The chemical problem at this site was how to cover exposed hydrophobic side chains while accommodating the positive and negative charges beside them. The surface, a stretch of strands and loops, belonged to a Peptidase A2 domain-containing protein from candidate phyla bacteria, and the binder was a nanobody. Every structure and outcome here came from computation, with nothing measured.

Target sequence: MNFPYFKIPALDPNRKWISRPVIPIRIYGPIDNIAIDALIDSGADISLFNLEIGKRLGLDFSDSQIENFLGIGGDGIAAYIYEIEVKILGMPNSIKIKAGFADSPNVIAILGQEDFFDAYRIKFEKYRNIIEINPVSRR

Starting nanobody, numbered sequentially rather than by an antibody scheme: QVQLVESGGGLVQAGGSLRLSCAASGSISRIYLMGWYRQAPGKQRELVAAIFPRRGTYYADSVKGRFTLSRDNAKNTVYLQMNSLKPEDTAVYYCNVETYYEYWGQGTQVTVSS

Predicted structure:
């Protein structure tokens, strides 16, 4: 399946647009599921979502036995690790991913290496404005 | 809440045409996807064609050049024009609208006889 790069208006009027590999996904939790735009980030070790998304999905962050801090890029961002289901909109199946949920205004939705890049073959052709994503033939 | 009403299915001979329509009603927020899936007996549901607003229109390889997806924003309606129909196009066709939440039509049968 092919997606174009997502164009975001540049704040600088001398730059028309910036393009990012952002795709539409649905995230599933215990009590809810929602659609969001997520950045595909091959430089991220795990997928990362804003904590408020986790709360919306019904994840319980009050249990201290499962709370962990995960520093991303050495900035000391605390993240809680959960397994969730994610579906790329337009694809038939969801996948299970291990993801971090961080209380940071700079973190919204990032799809990282673990689980996500194992489940999909991803081809980035920015010069053609194409991201090709296909499921791998694994169980 | 959004409700989807599908119409335009039926029986047609190979090489014929059908036009499916899907009318959406209710309070519609940001749309991520509007399109059509199909499911033949014993097979998985597959995406046939979809409009991804601000991203473009997708067609499955099996329908490219034969099917055309369009929308009428004033009527909140999406249309699938299906030309040069083949027996392998026989399926139940489902309208899908992805907003913050997921919405599906009831399904409409398309049967293509040889």
């Amino acid at each position: 399946m092919n997606f174009p790069y997502f164009k975001i208006p540049a704040l600088d009027p001398n730059r028309k647009w910036i393009s990012r590999p952002v795709i539409p996904i649905r995230i599933y939790g215990p009590i809810d599921n929602i659609a969001i735009d997520a950045l595909i980030d091959s430089g991220a070790d795990i997928s990362l979502f804003n904590l408020e998304i986790g709360k919306r999905l019904g994840l319980d962050f009050s249990d201290s036995q499962i709370e962990n801090f995960l520093g991303i890029g050495g900035d000391g961002i605390a993240a809680y690790i959960y397994e969730i289901e994610v579906k790329i909109l337009g694809m038939p199946n969801s996948i299970k991913i291990k993801a971090g949920f961080a209380d940071s205004p700079n973190v919204i939705a990032i799809l990282g290496q673990e689980d996500f890049f194992d489940a999909y073959r991803i081809k980035f052709e920015k010069y053609r404005n194409i991201i090709e994503i296909n499921p791998v033939s694994r169980r | 809440q959004v409700q989807l009403v599908e119409s335009g299915g039926g029986l047609v001979q190979a090489g014929g045409s059908l036009r499916l329509s899907c009318a959406a009603s209710g309070s519609i927020s940001r749309i991520y996807l509007m399109g059509w899936y199909r499911q033949a007996p014993g097979k998985q549901r597959e995406l046939v064609a979809a409009i991804f607003p601000r991203r473009g229109t997708y067609y499955a390889d099996s329908v490219k050049g034969r099917f055309t997806l369009s929308r009428d924003n004033a009527k909140n309606t999406v249309y699938l024009q299906m030309n040069s129909l083949k027996p392998e196009d026989t399926a139940v066709y489902y309208c899908n609208v992805e907003t913050y939440y997921e919405y599906w039509g009831q399904g409409t049968q398309v049967t293509v006889s040889s």

Mutated positions always belong to the binder. At the start, its CDR1 lay against target A35, I36, D37 and L89, its CDR2 covered the target's N-terminal residues and P24, and its CDR3 ran past target R26.

In terms of predicted binding, the first candidate, R30P+Y100K, was a step backward from the starting design. Proline gave up CDR1's salt bridge from position 30 to target D37. In CDR3, lysine kept the backbone hydrogen bonds of Y100 but put a positive charge near target R56, where tyrosine had packed and hydrogen-bonded. Either change could have been costly.

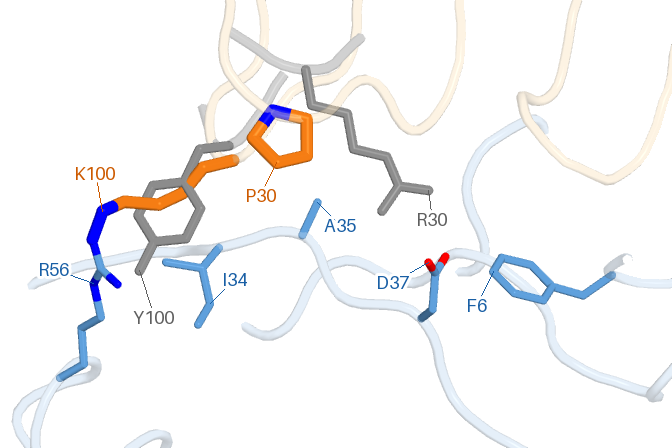
R30P+Y100K near target I34, A35, D37 and R56, with old side chains gray, new ones orange and target residues blue. The close-ups each come from a single predicted structure, whose polar contacts are dashed; the text follows the consensus of the predictions, so the two can differ.

The binder was next changed by E98Q+E102D, and a large predicted impairment followed. Both CDR3 glutamates had formed salt bridges with target R26, and E102 also reached target K87. Neutral glutamine offered only a hydrogen bond, while the shorter aspartate made neither bridge. This basic patch seemed to need both charge and reach.

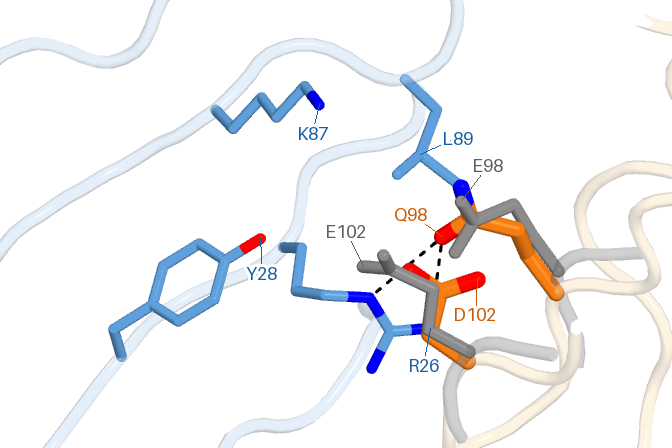
E98Q+E102D with target R26, Y28, K87 and L89.

With F52R+R54H introduced in CDR2, the computed affinity fell sharply. F52 had nestled among target M1, F3, P24 and L89, and R54 had rested against target F6. No reliable complex emerged, so burying a charge among those greasy residues was only a plausible explanation.

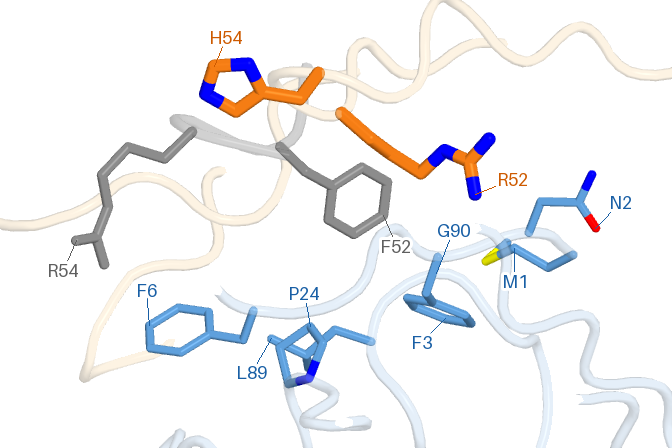
F52R+R54H with target M1, F3, F6, P24 and L89.

Predicted affinity following R54M+E102Y turned out much lower. The mutations replaced the arginine beside target F6 and removed the acid that paired with target R26 and K87. The model could not place this binder with confidence, leaving the two effects unresolved.

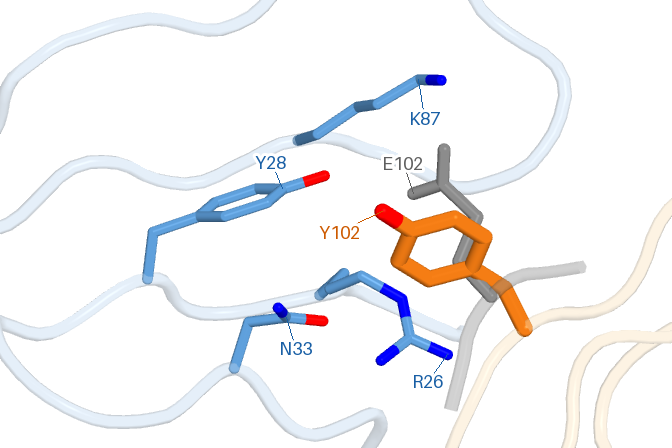
E102Y with target R26, Y28 and K87.

Against the starting design, R30K+F52V likely lost on binding by a wide margin. Lysine preserved the charge facing target D37, whereas valine offered far less surface to target M1, F3, P24 and L89. That made valine the more natural suspect, although there was no dependable pose to check.

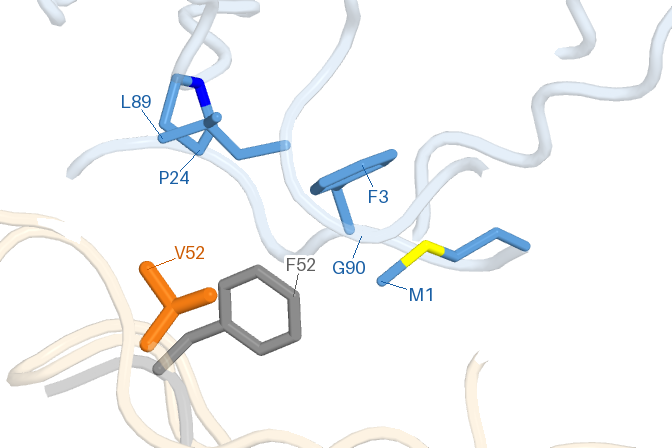
F52V with target M1, F3, P24 and L89.

For modelled binding, Y32W+E98D was a large step backward. In CDR1, tryptophan traded the tyrosine's hydrogen bond to the backbone of target A35 for wider contact, adding target P24 and D37. D98 still paired with target R26, but binder E102 no longer did. Shortening one acid may have disturbed the whole charge network.

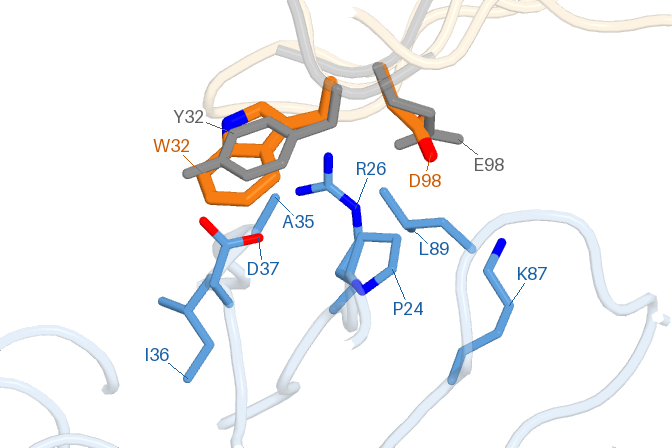
Y32W+E98D with target P24, R26, A35, I36, D37 and L89.

The next candidate carried R55T+Y100F, and the prediction was impaired binding. R55 in CDR2 had stretched along target P4, F6, I23 and P24, hydrogen-bonded to the backbone of target V22 and paired with target D37. Threonine retained only the proline contact at target position 4. F100 lost just the hydrogen bond to target R56, so the missing arginine looked like the greater cost.

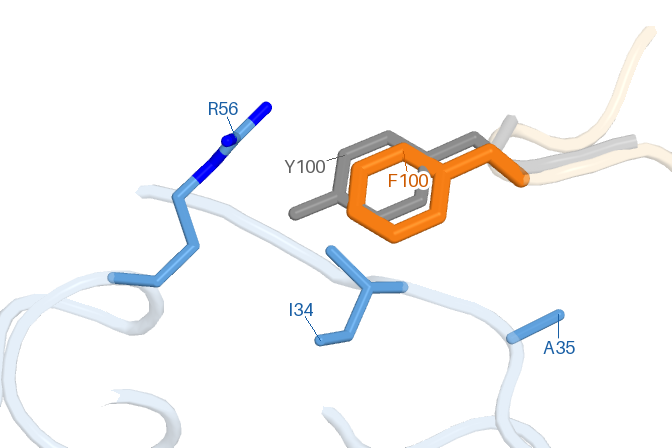
Y100F with target I34, A35 and R56.

Once F52I+Y101L was introduced, the expected affinity dropped steeply. Two rings became aliphatic chains, one in the hydrophobic patch around target F3 and P24, the other in CDR3, where Y101 had touched target D32 and hydrogen-bonded to target R56. The binding mode became uncertain, suggesting that hydrophobicity alone was not enough at one or both positions.

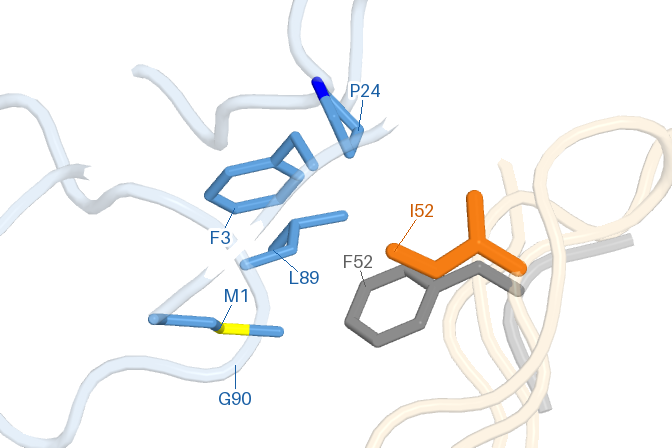
F52I with target M1, F3, P24 and L89.

After Y32K+Y101W, computed affinity came out far lower. Lysine replaced a ring that had covered target A35, I36 and L89, an unpromising home for a charge. Tryptophan meanwhile added bulk and removed the hydroxyl at 101. Without a trustworthy structure, neither could be singled out.

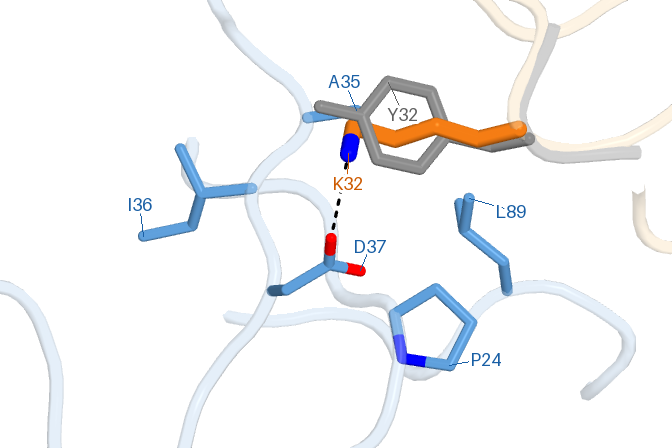
Y32K with target P24, A35, I36, D37 and L89.

Compared with the starting design, Y58S+E102D likely lost on binding. In CDR2, serine exchanged the tyrosine's contact with target M1 for a hydrogen bond to the backbone of target N2. D102 only grazed target R26 and again formed neither salt bridge, consistent with aspartate being too short here.

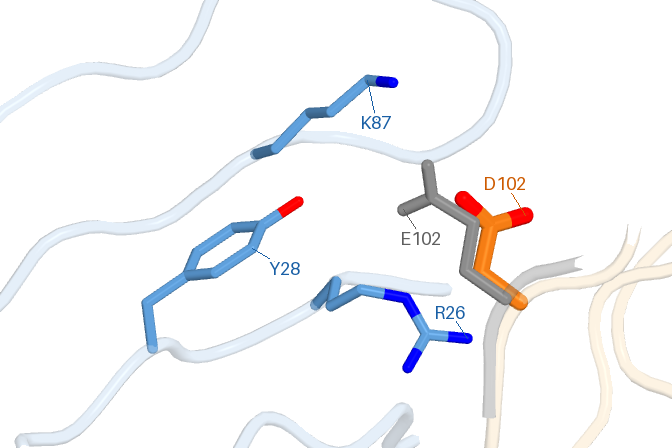
E102D with target R26, Y28 and K87.

As far as predicted binding went, L33Y+Y100D was a major setback. L33 in CDR1 had leaned on target L89, and Y100 had lain against target I34 and R56. One position gained a bulky ring while the other swapped its ring for an acid, and no convincing pose was found to show which mattered.

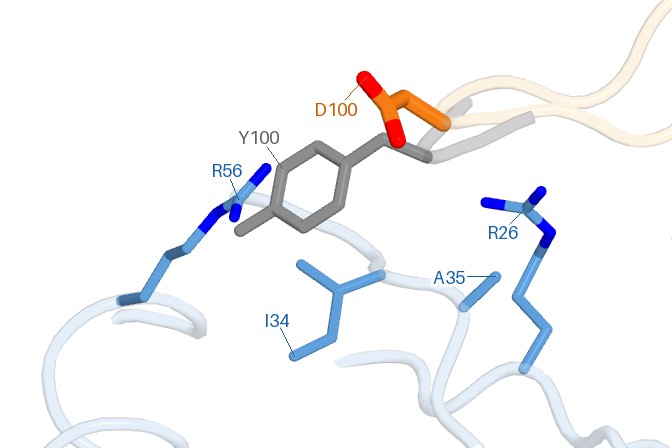
Y100D with target R26, I34, A35 and R56.

The binder was then changed by T99A+Y100D, and enhanced binding was predicted. Both CDR3 positions kept their backbone hydrogen bonds to target R26, though D100 gave up the tyrosine's other contacts. Binder E102 lost its bridge to target R26 and gained a hydrogen bond to target Y28. These contacts did not readily explain the gain, but extra negative charge near a basic surface may have helped. The result also cast suspicion on L33Y in the previous candidate. This became the best design so far, and both mutations were carried forward.

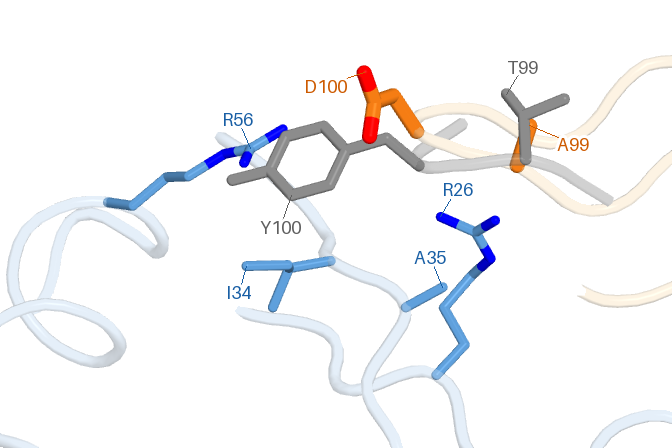
T99A+Y100D with target R26, I34, A35 and R56.

With Y32W+F52Y added to that design, the modelled affinity rose. W32 lost the hydrogen bond to target A35 but extended its packing to target P24. Y52 kept the phenylalanine's contacts, touched target L89 and hydrogen-bonded to that residue's backbone, apparently adding a polar anchor without sacrificing the ring. Both were kept. Tryptophan's presence here pointed to E98D as the likelier culprit in their earlier pairing, though the background had changed.

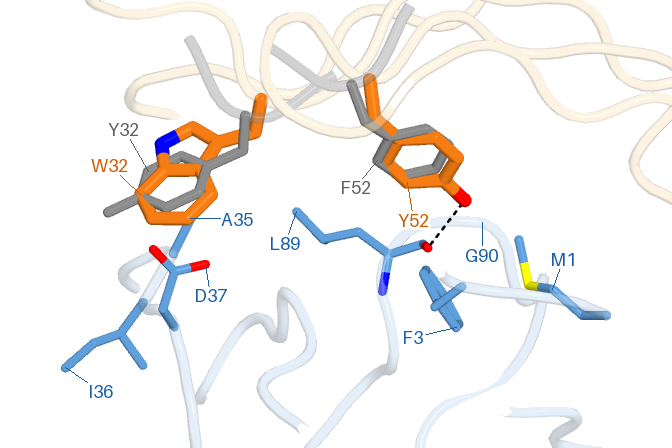
Y32W+F52Y with target M1, F3, A35, I36, D37 and L89.

Predicted affinity following R30N+L33M turned out higher again. N30 made no lasting contact, so the salt bridge from this position to target D37 was evidently dispensable. Binder R54 and R55 both paired with that aspartate in the resulting design. M33 reached past target L89 to G90, perhaps because a flexible, unbranched chain could follow that loop. The pair joined the best design so far.

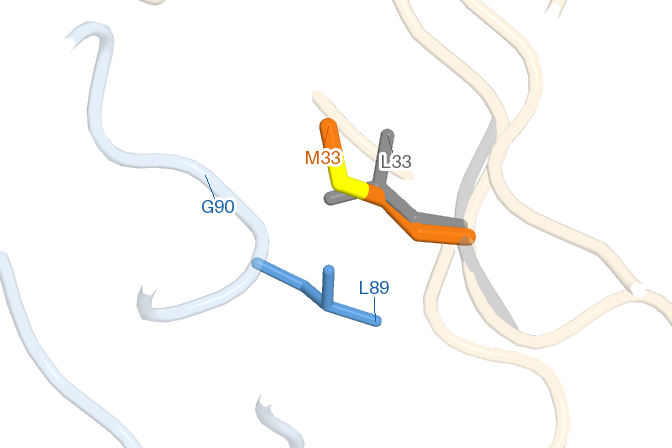
L33M with target L89 and G90.

Against that updated design, R54L+E98N likely lost heavily on binding. Leucine made no consistent contact where arginine had touched target F6 and paired with target D37. N98 kept a hydrogen bond to target R26, but the glutamate's bridges to target R26 and K87 were gone. Removing ion pairs on both sides of the hydrophobic patch probably explained the drop.

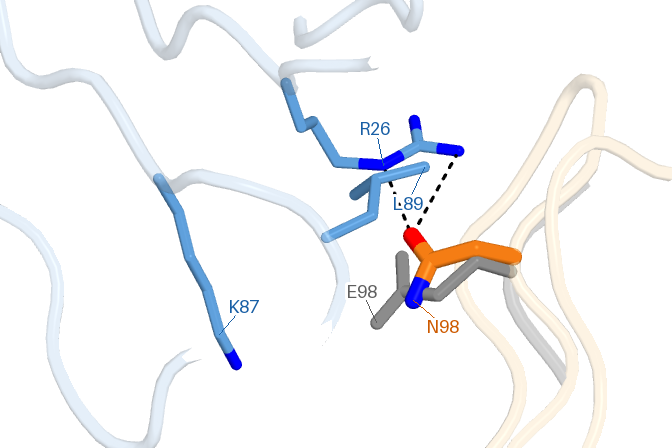
E98N with target R26, K87 and L89.

In terms of computed binding, Y52V+R55K was a long step back from the best design so far. Valine lost all the tyrosine's contacts, and lysine merely brushed target P4 and F6. Binder R54 also let go of target F6 and D37. Positive charge alone apparently could not replace arginine's flat, hydrogen-bonding guanidinium group, at least with the neighboring ring removed.

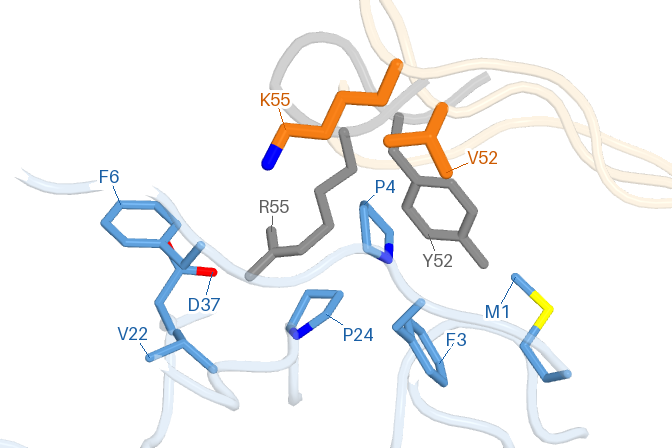
Y52V+R55K with target F3, P4, F6, V22, P24 and D37.

Another candidate introduced Y52H+D100E, and the expected result was weaker binding. E100 made the same backbone hydrogen bond to target R26 as aspartate had. Histidine only skimmed target P24 and lost target F3 and L89, suggesting that its smaller, more polar ring filled the patch poorly.

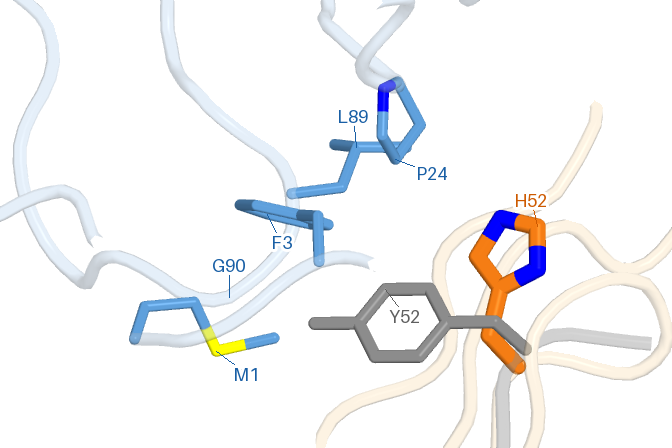
Y52H with target F3, P24, L89 and G90.

With R55N+E102Y introduced, the predicted affinity fell a long way. The pair removed the arginine lying between target P4 and D37, along with the glutamate that engaged target R26, Y28 and K87. No credible pose resulted, as with the earlier candidate containing E102Y.

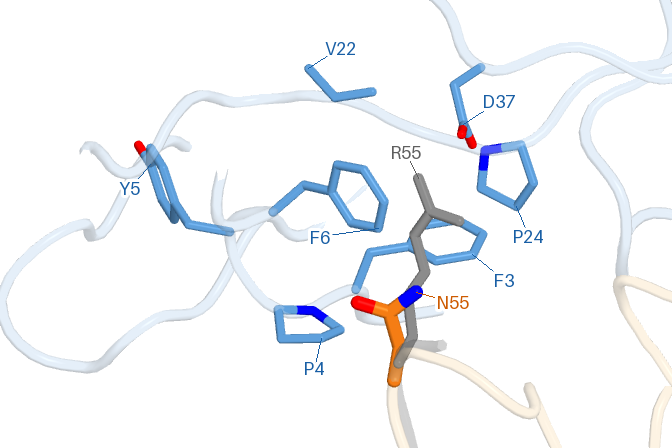
R55N, laid onto the earlier design's pose, with target P4, F6, V22, P24 and D37.

The best design overall was R30N+Y32W+L33M+F52Y+T99A+Y100D. It was predicted to bind far better than the start, with a confidently modelled interface that also set framework Y37 and L47 against the target loop around G90.

Final sequence: QVQLVESGGGLVQAGGSLRLSCAASGSISNIWMMGWYRQAPGKQRELVAAIYPRRGTYYADSVKGRFTLSRDNAKNTVYLQMNSLKPEDTAVYYCNVEADYEYWGQGTQVTVSS

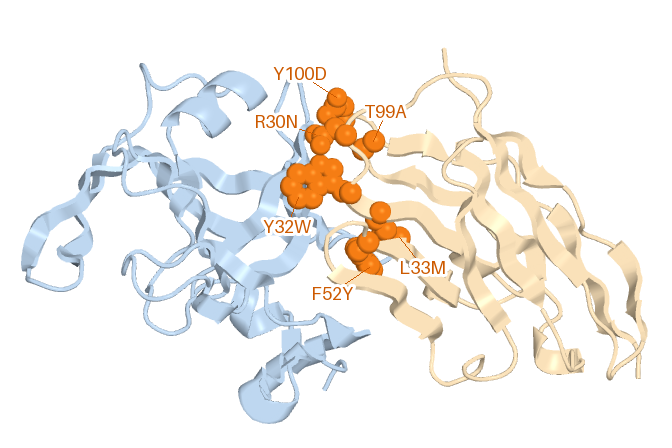
The whole final complex, with the target pale blue, the binder pale orange and side chains that differ from the start as orange spheres.

Mutations always came in pairs, so preferences at single positions remained inferences. For the hydrophobic center, the predictions favored large aromatics: tryptophan at binder 32, spanning target P24, A35, I36 and L89, and tyrosine at binder 52, covering target F3 and P24 while bonding to the backbone of target L89. Beside them, a flexible hydrophobic residue such as methionine suited binder 33.

Around that center, they favored long charged side chains: arginines at binder 54 and 55 facing target F6 and D37, and glutamates at binder 98 and 102 facing target R26 and K87. Binder 99 and 100 held target R26 through their backbones and did well as alanine and aspartate, while binder 30 needed no charge. The changes to avoid, by these predictions, were shortening or neutralizing either glutamate, replacing either CDR2 arginine, and putting a small or charged residue at 52. Lysine at 32 or 100 and tyrosine at 33 were also suspect.